Client: The site centres on a leucine at the end of a helix in 4-oxalocrotonate tautomerase, and the binder is a nanobody.

Target: MPLVRIDLRKGKDAAFRRDVGKAVYEAMLSVGVPKDDRFQVISEHDAGNFLFDPDYLGIHRSDDLVIVQITWNEGRTLEQKKALYKAIAGGLSALGVRPEDVFINLVEVKKENWSFGNGVAQYAS

Starting binder: DVQLVESGGGLVQPGGSLRLSCAASGRTSSIFAMGWFRQAPGKEREFIGAISFELDYIYYALSEKGRFTISRDNSKNTLYLQMNSLRPEDTAVYYCAALVRGSGISKFFKYWGQGTLVTVSS

A model of the two together, with the target as the first chain:
């Protein structure tokens, strides 16, 4: 079960934001995430609330930066993670986001670290 | 400064196939991605998908991606849409569109072809 957070600057319309969410979702399907597992929060920010290093590691970012954070269960291989990074960057670039403006962070968790509701750890027996 | 010309539309029976082409000319080096849209009579324009020239990656917005395939010939600046197992509901004017560098995200498909009509009828 992945939880996806997508953060970007204000000024993109709802159709663009929906397509960004869909592109991330399709990229996750391509690396084996089940079709019914989609939880996404898309947040827009004013300039003063969206601060980033424009040149970190020599990668030149613009105000079109899209930050994608994915929390999911541990156990994927490095090769699967690399494939996911490529698929997300590829899908977003087809929507006009430069690859330099796609920032991805994966957060791996144990199954016991989920409560999907009712105060219960549904994955822990 | 980018011109797009679609071709390959026409009348086809249900279950048939068509391949649409979109030839790009002019300042083609500025093209970042190309995509396909369609507009059926009385409906809003629908995004089918796009291919990124930066990463050579295809995004499909339309849920029918199993029947439709986007590809390109980079040496000829040509985008293709292969449509299989066509249904009457696929009847529409099909448009090619291009994203260019420096246009920003908010209105990202800047250049459009005139469209090519696909009619699926028994």

Consultant: That is target L95, which lies against binder F47 and Y59. Numbering runs sequentially along each chain, without an antibody scheme. Every structure and outcome here is computed, not measured.

Client: Binder Y59 in CDR2 hydrogen-bonds to target D19 and rests against K22, A23 and L95. Is Y59Q likely to make the binder stickier?

Consultant: No, likely far less sticky. The variant cannot be placed reliably on the target. Glutamine can still hydrogen-bond, so the missing feature may be the flat, rigid ring. The starting design remains the running best.

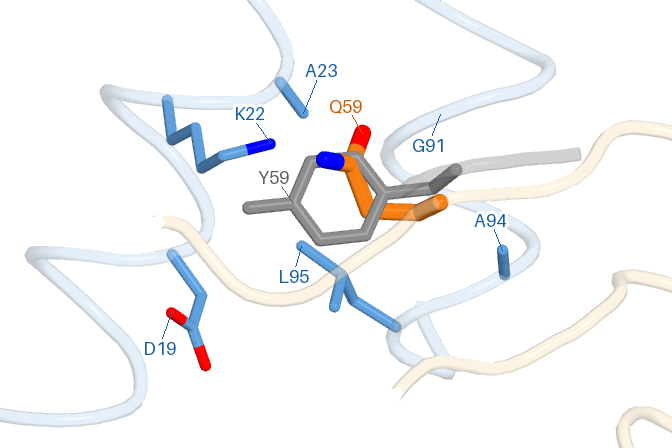
Y59Q near target D19, K22, A23 and L95, with the old side chain gray, the new one orange and target residues blue. Only one of the repeated predictions is pictured each time, with dashes for its possible hydrogen bonds; the text counts only contacts that most of the models share.

Client: Binder F108 in CDR3 touches target F16. Is F108Y likely to strengthen binding?

Consultant: Yes, likely. Y108 meets target A15, F16 and L95 and hydrogen-bonds to D19, while binder Y59 gives up its bond to that aspartate. The added hydroxyl probably anchors the ring to the carboxylate without sacrificing its nonpolar contact. F108Y joins the running best.

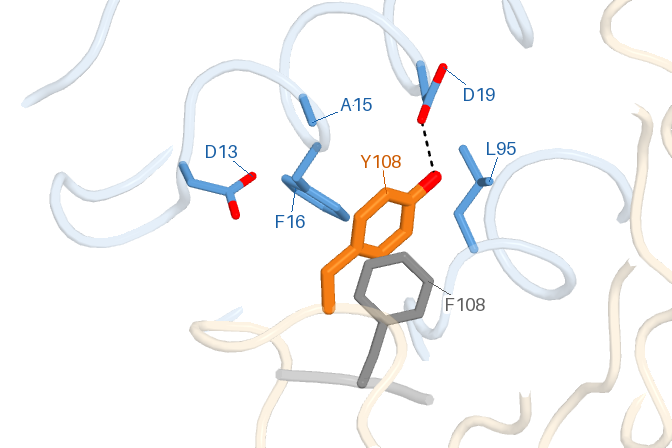
F108Y beside target A15, F16, D19 and L95.

Client: Binder I51 grazes target A94, while binder S52 fits against S93 and A94 and hydrogen-bonds to S93. Would you tag I51K with S52L as better, worse or a tie?

Consultant: Worse, by a large predicted margin, and no dependable bound arrangement emerges. Leucine cannot make the serine's side-chain bond and may crowd the helix, while lysine could disturb the nanobody's own packing. Either mutation could be responsible, and neither is kept.

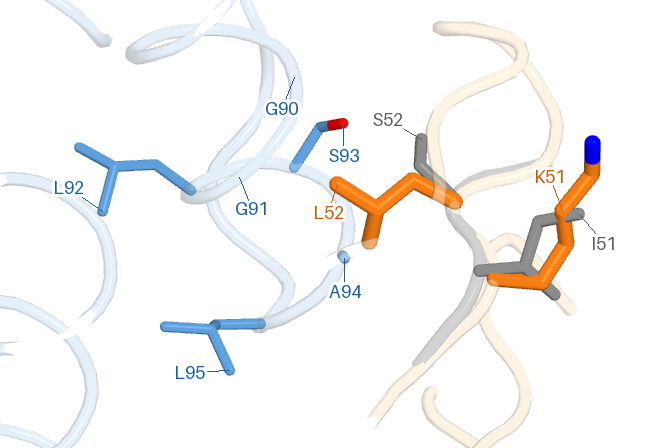
I51K and S52L laid onto the earlier design's pose, near target S93, A94 and L95.

Client: Binder Y57 covers target A87, G90 and G91, and binder I105 contacts K12, F16, D64 and G96. How does Y57T with I105T alter recognition?

Consultant: Recognition is predicted to worsen. T57 touches target G90 and hydrogen-bonds to its backbone, but T105 only brushes K12. The smaller side chains probably lose more packing than that bond repays, though their shares cannot be separated. Both are dropped.

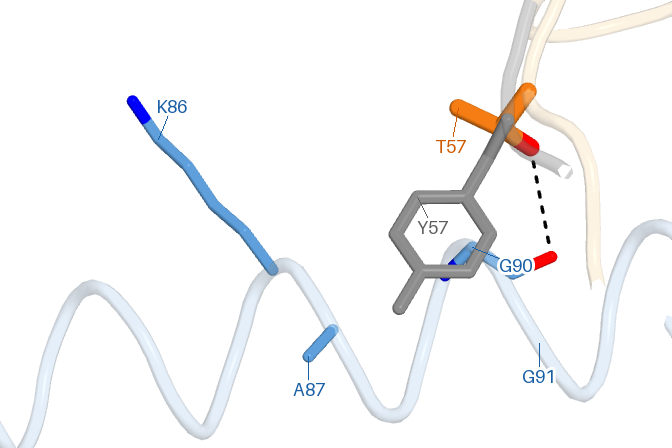
Y57T beside target K86, A87, G90 and G91.

Client: Binder Y57 has those same partners, and Y59 now lies against target K22, A23, E26, G91 and L95. Does Y57R with Y59F make a better or a worse binder?

Consultant: A far worse binder, by prediction, with no trustworthy pose to inspect. Flexible, charged arginine may suit the flat glycine patch poorly, but this trial does not separate that from the loss of the hydroxyl at binder position 59. Both tyrosines stay.

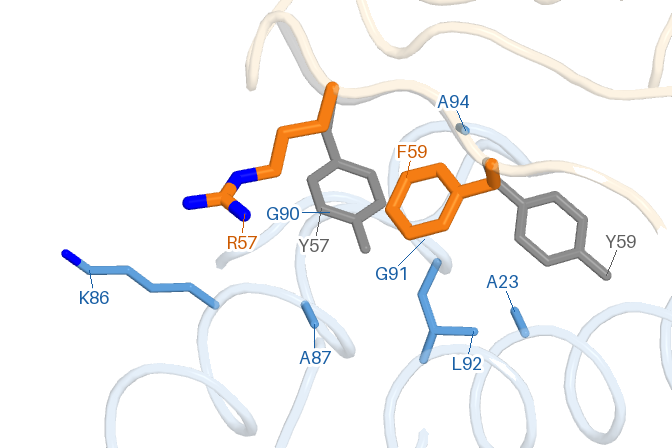
Y57R and Y59F laid onto the earlier design's pose, near target A23, A87, G90 and G91.

Client: Binder L55 sits against target A89, S93 and P99. Is L55F likely to make the binder stickier?

Consultant: No, likely much less sticky. F55 keeps those partners and adds G90, but binder F32 loses target V97 and R98. The bulkier ring may shift the neighbouring loop, so a local gain could cost contact elsewhere. Leucine stays.

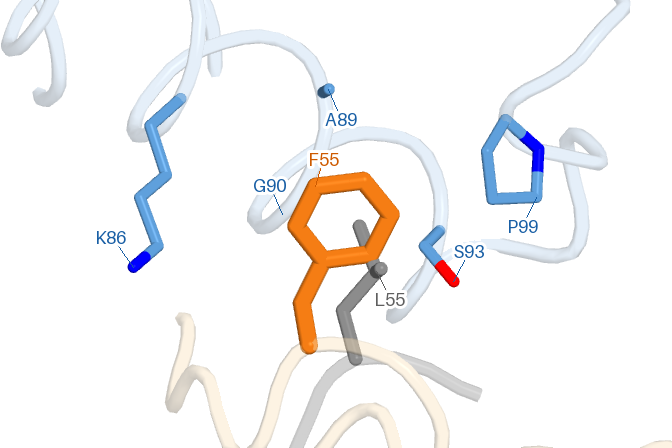
L55F among target A89, G90, S93 and P99.

Client: Binder A33 in CDR1 touches target A94. Is A33S likely to strengthen binding?

Consultant: Yes, likely by a wide margin. S33 keeps that contact and hydrogen-bonds to the backbone of A94. Carbonyls at the end of a helix often lack partners, and serine seems small enough to supply one without crowding. A33S enters the running best.

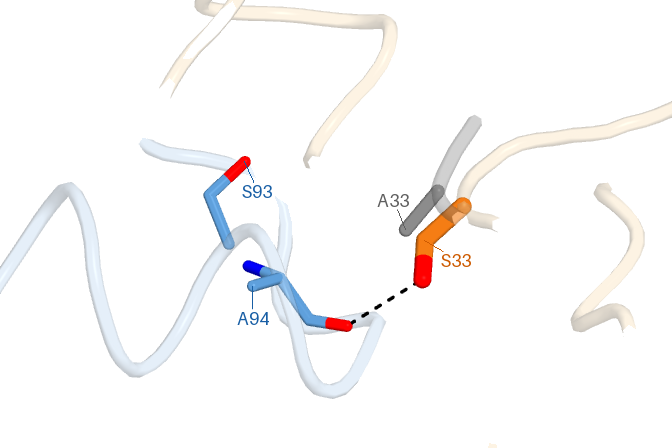
A33S next to target S93 and A94.

Client: In CDR3, binder L99 contacts target L95, and binder V100 has no lasting target contact. Is L99I with V100L better, worse or a tie?

Consultant: Better, as computed. I99 reaches target G96 as well as L95, while L100 still has no steady partner. Isoleucine's branching may fit the helix end more closely, or leucine may help shape the loop. Neither gets sole credit, and both carry forward.

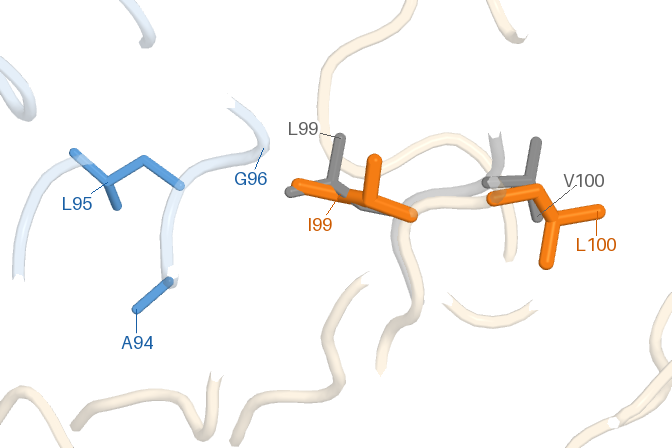
L99I and V100L with target A94, L95 and G96.

Client: With binder I99 now against target L95 and G96, how does I99N alter recognition?

Consultant: Modelled recognition worsens. N99 only skims those residues, although binder F32 picks up target P99. A polar amide is probably a poor substitute for hydrocarbon beside a leucine. The running best keeps I99.

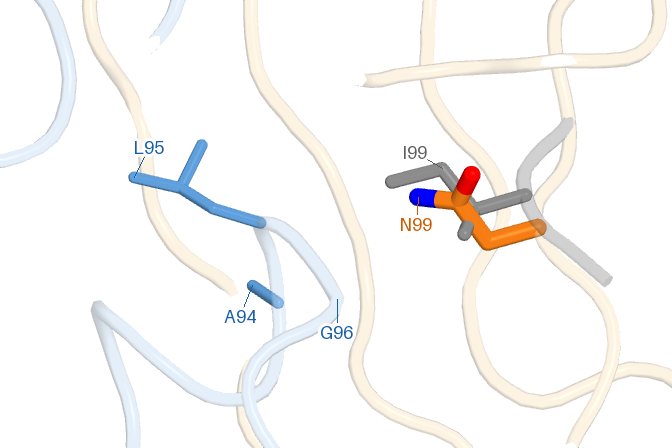
I99N near target A94, L95 and G96.

Client: Binder E54 makes only glancing contact with target S93. Does E54R give a better or a worse binder?

Consultant: Neither; it is expected to stay comparable. R54 meets target P99 and forms a salt bridge with target E100. Such a bridge may barely repay the cost of shedding water and restraining a long side chain. E54 stays.

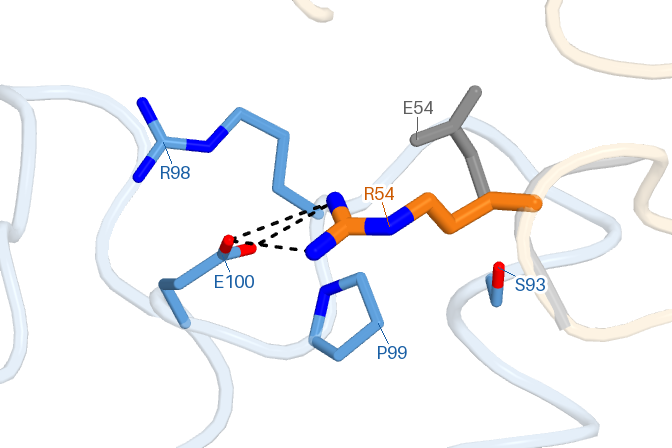
E54R with target S93, R98, P99 and E100.

Client: Binder Y59 now hydrogen-bonds to the backbone of target A23 and contacts A23, E26, G91 and L95. Is Y59H likely to make the binder stickier?

Consultant: No, likely about unchanged. H59 still lies against A23, E26 and G91, without the hydrogen bond or the L95 contact. A smaller flat ring apparently does most of the job, which fits the glutamine result in the starting design. Y59 is retained.

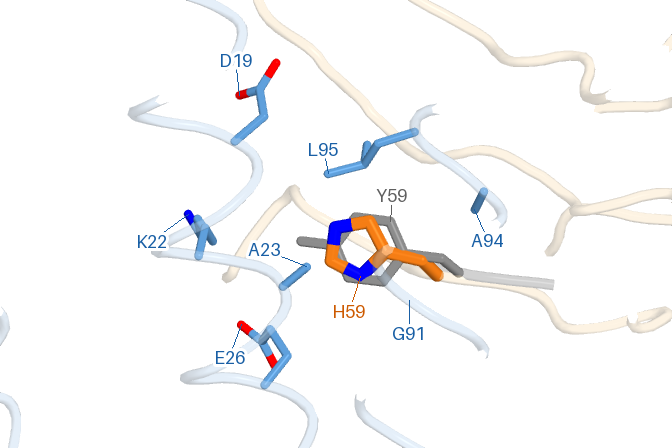
Y59H among target A23, E26, G91 and L95.

Client: Binder Y57 currently rests on target G90 and G91, and binder I105 on K12 and D64. Is Y57F with I105L likely to strengthen binding?

Consultant: No, probably neutral. F57 adds target A87, and L105 adds F16, G96 and V97. Both mutations preserve the general size and character of the side chain, which may matter more than the extra neighbours. Neither is adopted.

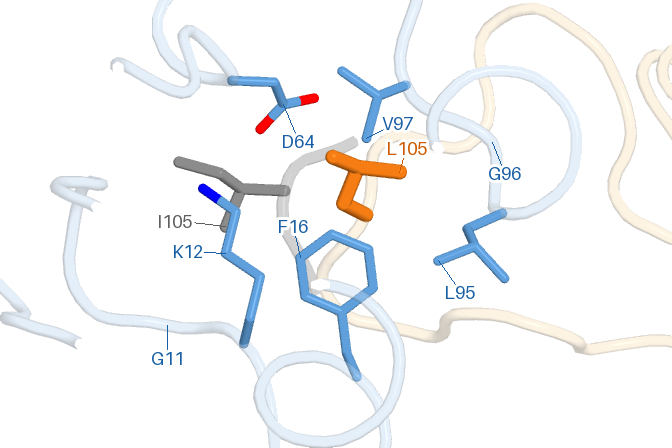
I105L near target K12, F16, D64, G96 and V97.

Client: What about Y57F alone, changing the ring over target G90 and G91: better, worse or a tie?

Consultant: A predicted tie. F57 again covers A87, G90 and G91, so the hydroxyl looks dispensable. Glycines leave the helix backbone exposed, and either ring can presumably lie across it. The running best is unchanged.

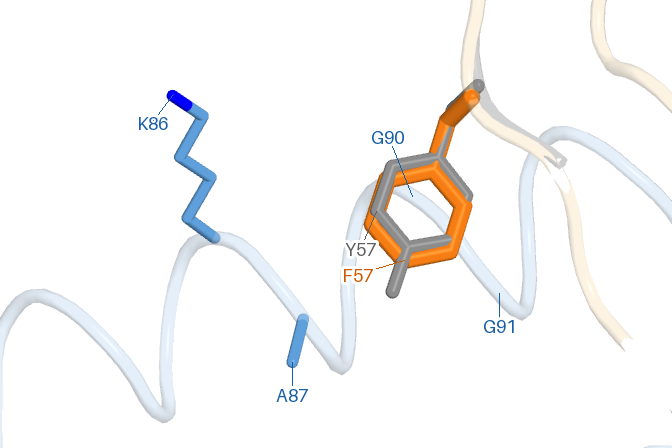
Y57F beside target K86, A87, G90 and G91.

Client: Binder F109 in CDR3 scarcely reaches target A94. How does F109V alter recognition?

Consultant: Recognition worsens sharply in the prediction. V109 has no stable target contact. Elsewhere, binder F47 loses target D19, binder I99 loses L95, and binder Y59 loses its bond to the A23 backbone. That spread suggests the phenylalanine supports the binding surface from within the nanobody. F109 stays.

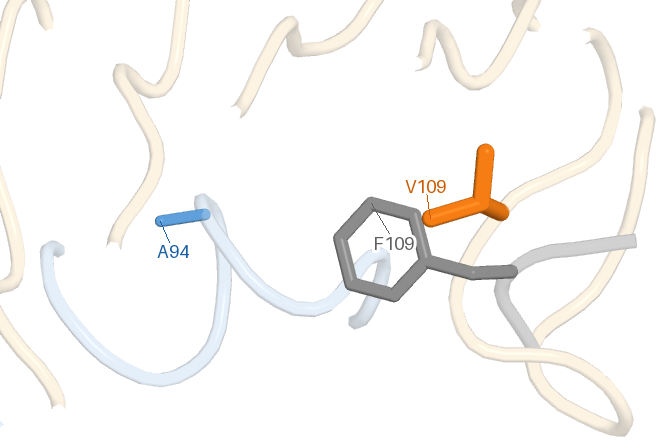
F109V with target A94.

Client: Binder Y59 still bonds to the backbone of target A23 and also touches E26, G91 and L95. Does Y59A make a better or a worse binder?

Consultant: A worse binder, as modelled. A59 makes only faint contact with target G91 and A94, and binder A61 loses its backbone hydrogen bond to K22. Removing the ring probably leaves a gap, though the contacts don't explain why glutamine costs more in the starting design. Y59 stays.

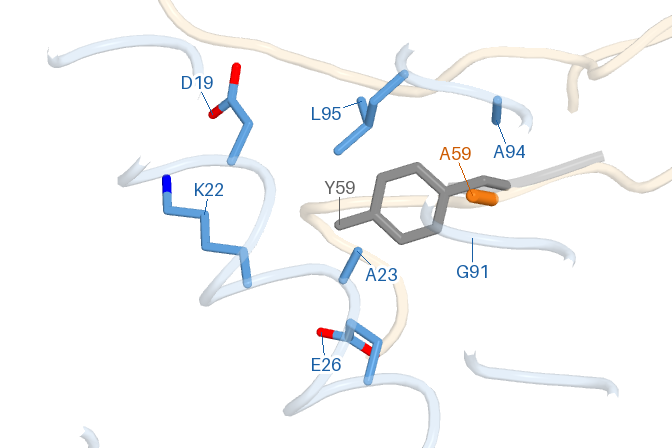
Y59A near target K22, A23, G91, A94 and L95.

Client: Which design is best overall?

Consultant: The one carrying A33S, L99I, V100L and F108Y, which is predicted to bind far better than the start.

Its sequence: DVQLVESGGGLVQPGGSLRLSCAASGRTSSIFSMGWFRQAPGKEREFIGAISFELDYIYYALSEKGRFTISRDNSKNTLYLQMNSLRPEDTAVYYCAAILRGSGISKYFKYWGQGTLVTVSS

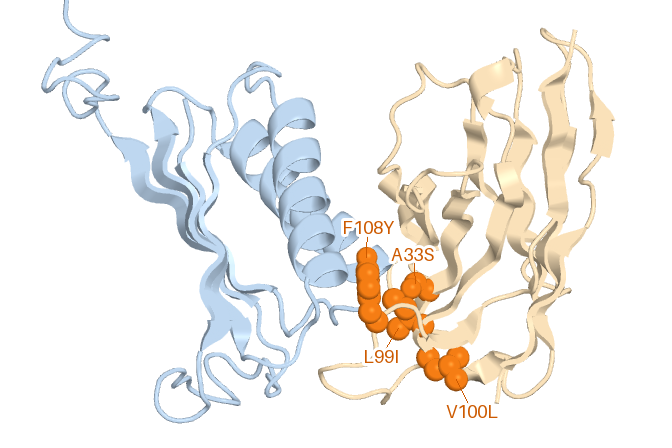
The whole final complex, with the target pale blue, the binder pale orange and side chains that differ from the start as orange spheres.

Client: What does this target want from a binder?

Consultant: The predictions favor a close fit around the helix end at target S93 to G96. Small serines at binder positions 33 and 52 supply hydrogen bonds there, while F32, F47 and I99 supply nonpolar contact, with I99 accompanied by L100. They favor tyrosine at binder 108 to reach target D19, and flat rings against the helices: tyrosine or phenylalanine at 57, tyrosine or histidine at 59. Isoleucine or leucine suits 105, leucine suits 55, and F109 appears to provide support.

They disfavor phenylalanine at 55, glutamine or alanine at 59, asparagine at 99 and valine at 109. The pairs I51K with S52L, Y57T with I105T, and Y57R with Y59F also fare poorly, and a salt bridge from binder position 54 brings no predicted gain.